# Tuning a nanobody against a DUF1902 protein

The target is a small DUF1902 domain-containing protein from Sphingomonadaceae. The binding site spans exposed strands rich in acidic and aromatic residues, the adjoining loops, and a helical face bearing charges and leucines.

Target sequence: MAEWTVRADYDPDSKSWYVFDSDVPGLSTGADSLEELEAKLPGMIVELLALNEHLFDDNSRINGPHSFRLVAHHEAFRAIAA

Starting nanobody: QVQLVESGGGLVQAGGSLRLSCAASGRTSSVGAFGWFRQAQGKEREFVATIYVLSGRTYYTNSVKGRFTISRDDATNTVYLQMNSLKPEDTAIYYCAAADRDSDSGGLLERGYDYWGQGTQVTVSS

In silico complex, binder last:
């Protein structure tokens, strides 16, 4: 089973989560919540792998059943009054 | 809006090298990925290379792996494509493209890119 990693961060300006890194070639997307992002990823991953299979030397990773790991990153820095 | 301007194209003999540049300006802080595409005469535009802005991860089409290198200078918002060991089949108009980090894109497909440059011609003579 091929496992894919999707790394997301929060953009406070747009108030949404976006993918900033993935080993799924070309994956770039965002959503208003992590739940929405997780829900949209399976379809996008399958579509991208199918549409991009001609770009791989070895199709063994892209032909098998797939799974993905969504890793959410978020940091907040706030001052605490003394 | 992001504006992209390519440069560095030209005529080169087979086996030679060229370095393409793509200067990005405007609201570049929203860009999550840059890519290079190319279009040979009579063909559809095809993916060449992409780089993720934050991670630096890169992807290449198979025909250029080991010969082309995409890179980005964060200080100047400039993306490069170093093209080595050029072949006549590399002849094409080369386009720089950028994808917003918030939009859905398949960064290896042209429909996944939101902004495009005007293109620069690369001609490789045999």
């Amino acid at each position: 089973m091929a496992e894919w990693t999707v790394r997301a961060d929060y953009d406070p300006d747009s108030k949404s989560w976006y993918v900033f890194d993935s080993d799924v070639p070309g994956l770039s997307t965002g959503a208003d919540s992590l739940e929405e992002l997780e829900a949209k990823l399976p379809g996008m991953i399958v579509e991208l792998l199918a549409l991009n299979e001609h770009l791989f030397d070895d199709n063994s990773r892209i032909n098998g059943p797939h799974s993905f790991r969504l890793v959410a990153h978020h940091e907040a820095f706030r001052a605490i009054a003394a | 809006q992001v504006q992209l301007v390519e440069s560095g194209g030209g005529l080169v003999q087979a086996g030679g090298s060229l370095r393409l540049s793509c200067a990005a300006s405007g609201r570049t802080s929203s860009v999550g990925a840059f890519g290079w595409f190319r279009q040979a005469q009579g063909k559809e535009r095809e993916f060449v290379a992409t780089i993720y802005v934050l991670s630096g991860r890169t992807y290449y089409t198979n025909s250029v792996k080991g010969r082309f290198t995409i890179s980005r200078d964060d200080a100047t918002n400039t993306v490069y494509l170093q093209m080595n060991s050029l072949k006549p089949e590399d002849t094409a108009i080369y386009y720089c493209a950028a994808a917003d980090r918030d939009s859905d894109s398949g960064g290896l497909l042209e429909r996944g890119y939101d902004y495009w440059g005007q293109g620069t011609q690369v001609t490789v003579s045999s």

Numbering runs sequentially along each chain, with no antibody scheme. All structures and effects here are computed, not measured. Each trial modifies the best design so far, called the baseline, and is compared with it.

## The strand face around Tyr18 and Phe20

Trial 1, Leu54Met in CDR2, is predicted to be harmless but is not kept. Leucine lies against the target's Tyr18 and Phe20, while methionine keeps only Phe20, so the Tyr18 contact seems dispensable.

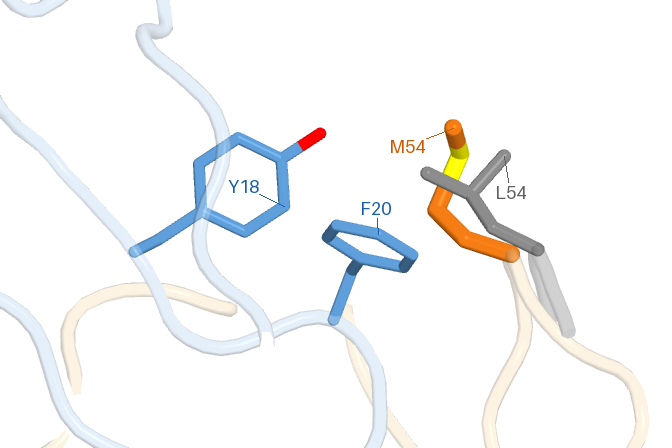
Leu54Met beside target Tyr18 and Phe20, with the old side chain gray, the new one orange and target residues blue. Throughout, dashed lines are the polar contacts of just the one model drawn; some don't hold up in repeat predictions, and the text doesn't count them.

In trial 2, Asp102Leu/Gly106Ile in CDR3 performs about like the baseline in silico and is set aside. Leu102 gives up a hydrogen bond to target Ser14, escapes the like charge of Asp11 and rests on Tyr18. Ile106 meets target Leu48. The gains and losses may cancel.

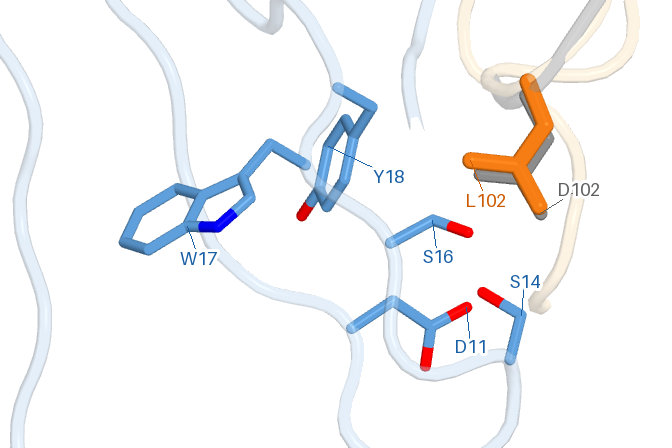
Asp102Leu near target Asp11, Ser14 and Tyr18.

Trial 3 makes Arg101Lys in CDR3, which is predicted to stabilize the complex greatly and becomes the baseline. Both side chains form a salt bridge with target Asp11 and touch Tyr18, but lysine also packs against Asp11. Elsewhere, binder Asp102 no longer crowds Asp11, and Ser55 gains a hydrogen bond to the target's Phe20 backbone. The smaller cation may let the loops settle better, though these modest shifts hardly explain so large an effect.

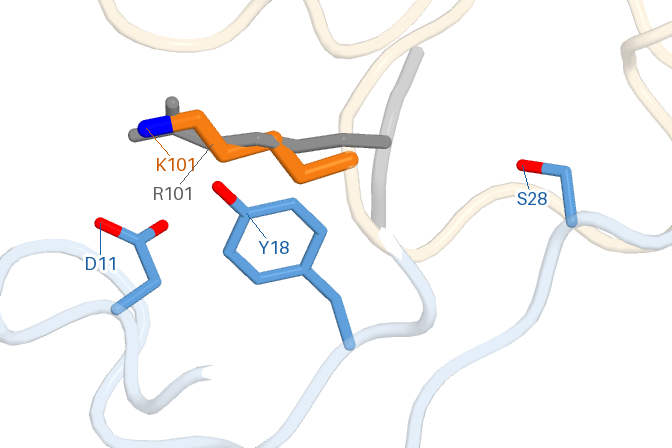
Arg101Lys with target Asp11, Tyr18 and Ser28.

## The charged contacts at Lys40 and Asp21

Asp104Ala in CDR3, trial 4, is predicted to be very harmful. The aspartate forms a salt bridge with target Lys40, hydrogen-bonds to Thr29 and lies against Met44. Alanine cannot supply either polar interaction, and the variant has no reliably modelled binding mode, which suggests Asp104 is an anchor.

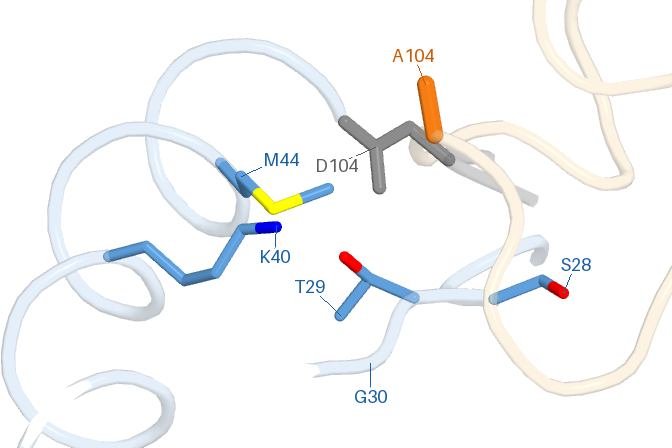
Asp104Ala near target Thr29, Lys40 and Met44.

Trial 5, Arg57Ile/Gly107His, underperforms badly in silico. CDR2's Arg57 lies along target residues 21 to 23, pairing with Asp21 and hydrogen-bonding to the Ser22 backbone, while CDR3's Gly107 only grazes the target. The variant cannot be placed with confidence. Lost charge, added bulk or both could be responsible.

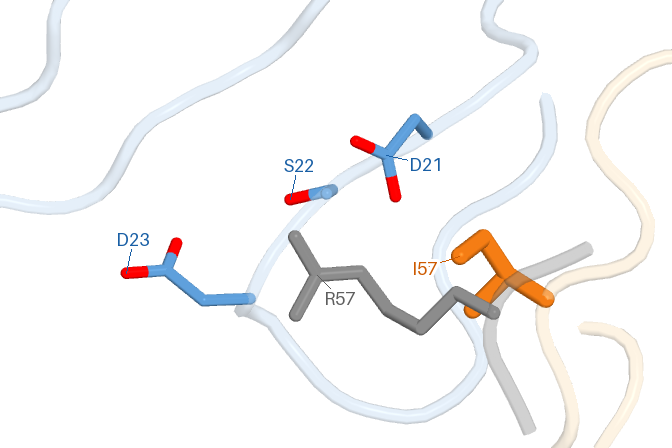
Arg57Ile beside target Asp21, Ser22 and Asp23.

With Asp104Thr, trial 6 is predicted to destabilize the complex. Threonine merely brushes target Ser28, Thr29 and Met44, and both the salt bridge and the hydrogen bond disappear. Together with the alanine result, this suggests the position needs a negative charge facing Lys40.

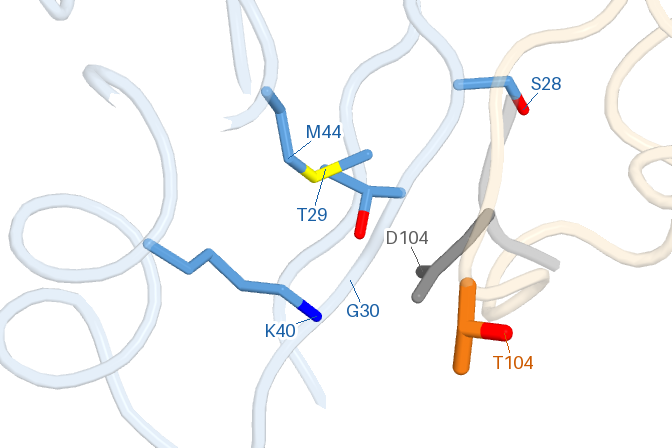
Asp104Thr with target Ser28, Thr29, Lys40 and Met44.

Arg57His/Ser105His, in trial 7, underperforms in silico. His57 hydrogen-bonds to target Asp21 but loses the salt bridge and the reach to Ser22 and Asp23. In CDR3, His105 preserves the backbone pairing with target Ser28. The visible losses point to position 57, though the two changes are not separated.

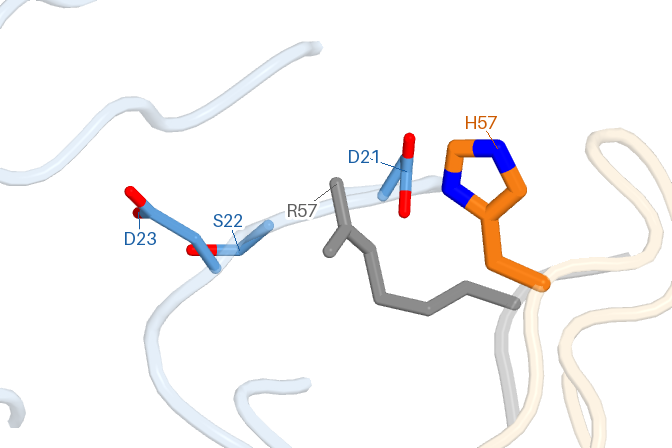
Arg57His beside target Asp21, Ser22 and Asp23.

## The stretch from Phe20 to Ser28

Trial 8 combines Arg27Tyr/Ser29Trp/Tyr59Gly and is predicted to be severely harmful, leaving no dependable docking arrangement. The two CDR1 positions had little contact with the target, whereas CDR2's Tyr59 hydrogen-bonded to the target's Ser22 backbone and covered Pro25. Removing that ring is a plausible cause, but the new CDR1 aromatics may contribute.

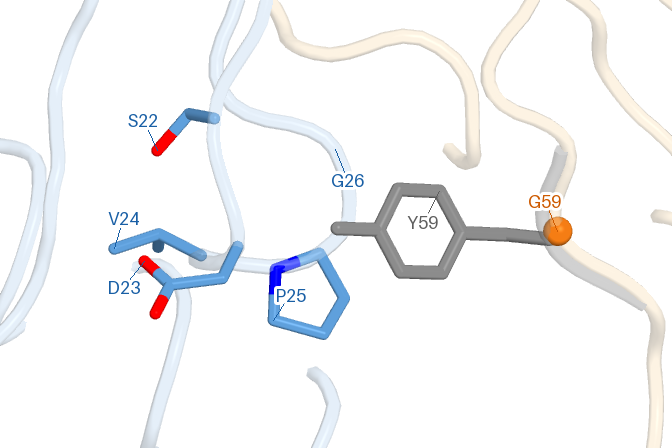
Tyr59Gly near target Ser22 and Pro25, with the variant laid onto the earlier design's pose.

For trial 9, Tyr52Gly/Gly107Trp is predicted to destabilize the complex. CDR2's Tyr52 sat against target Phe20 and Asp21 and hydrogen-bonded to the Leu27 backbone. Glycine makes no lasting contact, and nearby binder Ser55 loses its hydrogen bonds too. Trp107 adds packing and hydrogen bonds at target Gly26 and Ser28, apparently without making up the loss.

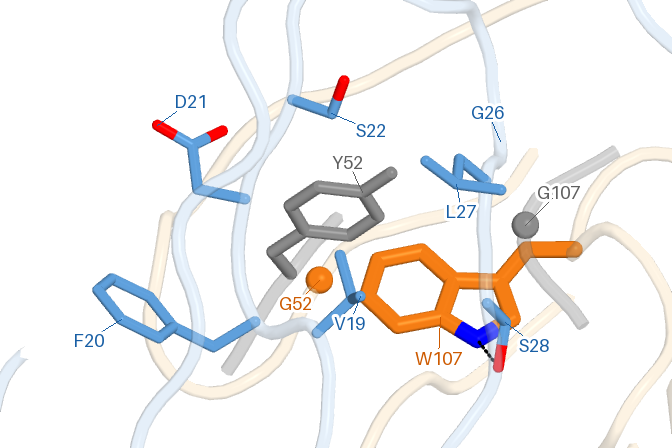
Tyr52Gly/Gly107Trp around target Phe20, Asp21, Gly26, Leu27 and Ser28.

The conservative Arg57Lys of trial 10 underperforms in silico. Lysine retains the salt bridge to target Asp21 but drops the Ser22 hydrogen bond and arginine's packing, while binder Tyr52 and Ser55 also lose contacts. Charge alone seems insufficient here: arginine's broad guanidinium group can engage several partners at once.

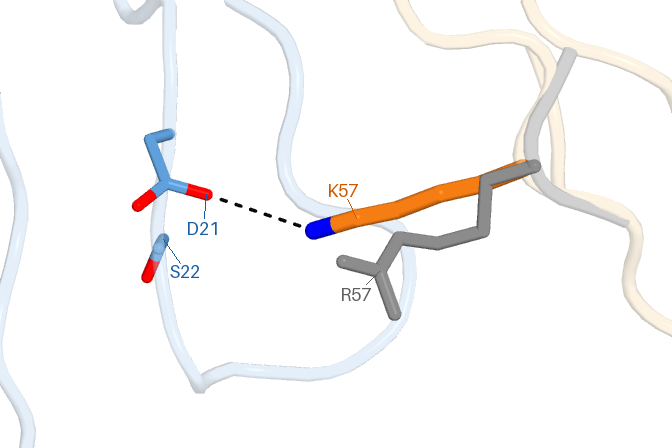
Arg57Lys with target Asp21 and Ser22, the old binder laid onto the new pose.

Trial 11, Ser55Phe/Ser105Gly, is predicted to be highly harmful. In CDR2, Phe55 lies on target Phe20 and Asp21 but forfeits serine's hydrogen bonds to both. Gly105 keeps its backbone pairing with target Ser28, while binder Lys101 loses its salt bridge to Asp11. A hydrophobic ring may be a poor partner for the Asp21 carboxylate.

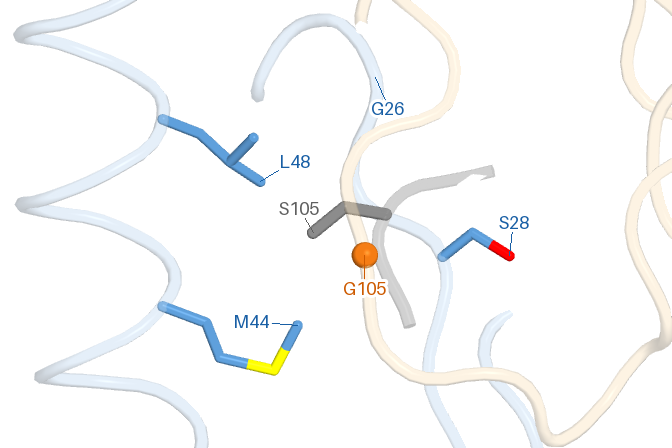
Ser105Gly near target Gly26, Ser28, Met44 and Leu48.

## Asp9 and the surface around Ser28

Ala33Leu/Leu54Arg/Ser103Ala, trial 12, outperforms the baseline by a wide margin in silico, and all three changes carry forward. Arg54 keeps leucine's contact with target Phe20 and adds a salt bridge to Asp9. CDR1's Leu33, previously out of contact, just reaches target Ser28. CDR3's Ala103 loses a backbone hydrogen bond to that residue, while binder Ser105 gains contacts with Gly26 and Ser28. The new charge pair is an attractive explanation, but no variant isolates it.

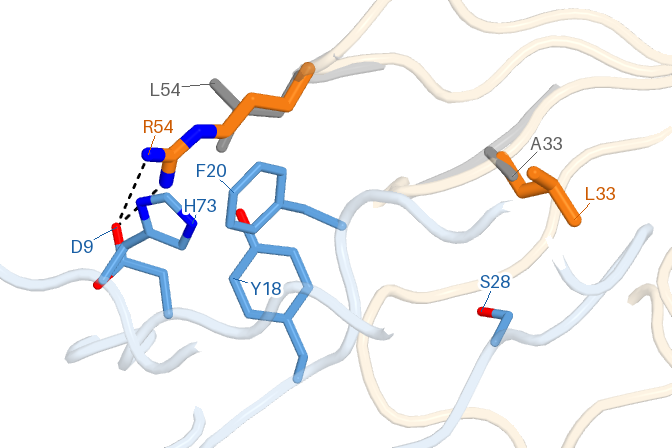
Leu54Arg and Ala33Leu with target Asp9, Phe20 and Ser28.

Trial 13 applies Ser105Gly alone, which is predicted to be harmless and is not adopted. Serine's extra hydrogen bonds to the target's Gly26 and Ser28 backbone vanish, along with its packing, but the main-chain pairing with Ser28 survives. The backbone seems to do the important work. This also casts suspicion on Ser55Phe in trial 11, although the baseline differed then.

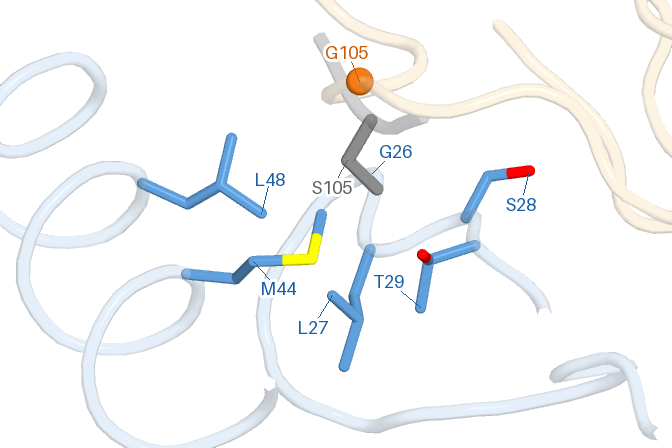
Ser105Gly beside target Gly26, Leu27 and Ser28.

In trial 14, Ala99Ile/Asp102Asn in CDR3 is predicted to be helpful and becomes the baseline. Asp102 was only skimming the target, whereas Asn102 hydrogen-bonds to its Ser14 and Ser16. A neutral amide plausibly suits these hydroxyls on an acidic surface. Ile99 lightly touches target Ser28, where alanine made no steady contact, and binder Tyr52 packs more extensively. Either change could contribute.

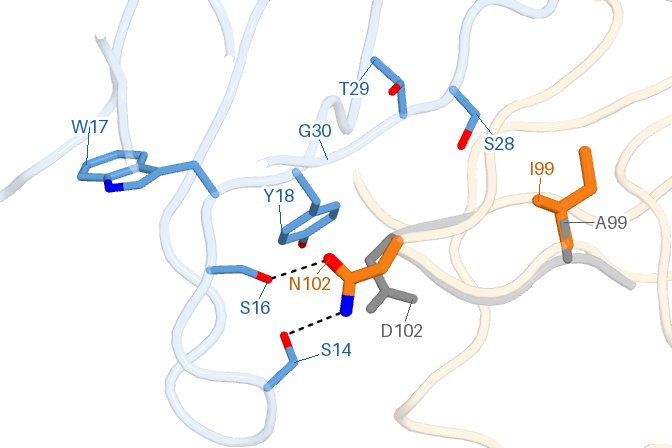
Asp102Asn and Ala99Ile near target Ser14, Ser16 and Ser28.

## The loop around Pro25 and Gly26

Tyr59His/Ser105Asn/Gly107Glu, trial 15, is predicted to destabilize the complex. His59 retains contact with target Asp23 and Pro25 but loses the Ser22 hydrogen bond. Asn105 loses even the backbone pairing with target Ser28, and Glu107 finds no stable partner where glycine sat close to the loop. Binder Arg57 also ends up near the like charge of target Arg7. The blame cannot be pinned on one change.

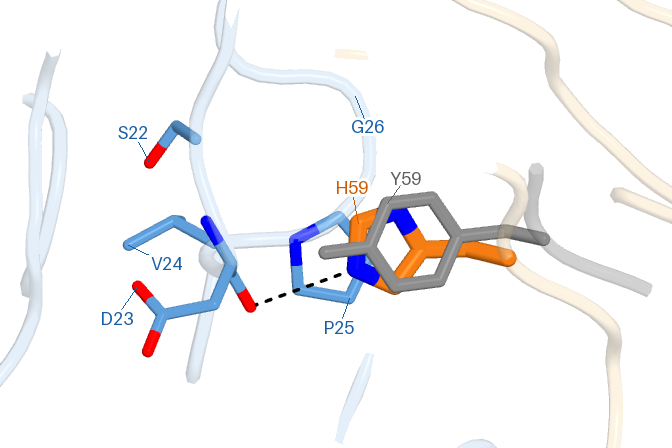
Tyr59His beside target Ser22, Asp23 and Pro25.

Trial 16, Ser29Arg/Gly107Gln, underperforms in silico. Arg29 turns a faint contact with target Asp13 into a salt bridge, and Gln107 packs against target Gly26 and pairs with its backbone. However, binder Tyr52 loses its Gly26 contact and Ser105 sheds hydrogen bonds to Gly26 and Ser28. The new contacts may come at the expense of better existing ones.

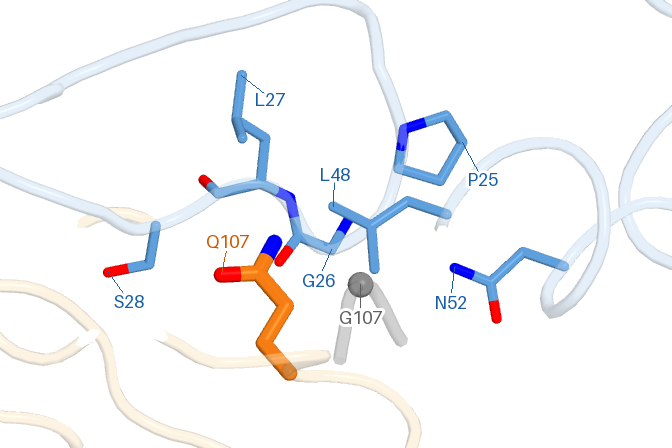
Gly107Gln near target Pro25, Gly26 and Ser28.

## The whole interface

The best design comes from trial 14 and carries Ala33Leu/Leu54Arg/Ala99Ile/Arg101Lys/Asp102Asn/Ser103Ala. It far outperforms the starting nanobody in silico, with a confidently modelled interface.

Final sequence: QVQLVESGGGLVQAGGSLRLSCAASGRTSSVGLFGWFRQAQGKEREFVATIYVRSGRTYYTNSVKGRFTISRDDATNTVYLQMNSLKPEDTAIYYCAAIDKNADSGGLLERGYDYWGQGTQVTVSS

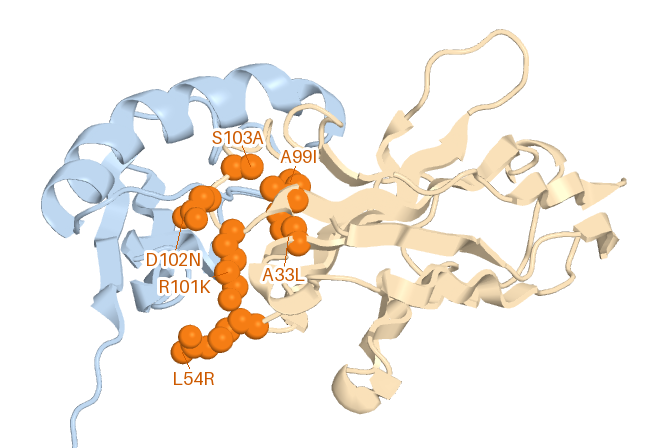
The final complex, with the target pale blue, the binder pale orange and side chains that differ from the start as orange spheres.

The predictions favor specific charge partners. Single changes give the firmest support to binder Asp104 facing target Lys40, Arg57 at Asp21 and Lys101 at Asp11. Combined changes support Arg54 reaching Asp9 and a neutral Asn102 beside Ser14 and Ser16.

Along the target's Phe20 to Ser28 stretch, the models favor keeping binder Tyr52 and Tyr59 for packing and hydrogen bonds, a small polar Ser55, and backbone pairing from position 105. Binder Leu108, Leu109 and Arg111 meet the helical face at Leu55, Leu51 and Glu47 respectively, but were never varied.

The predictions argue against removing the charge at 104, stripping either tyrosine, or treating lysine and arginine as interchangeable. Gly107 also looks best left alone, since every design that enlarged it underperformed in silico, though always alongside other changes.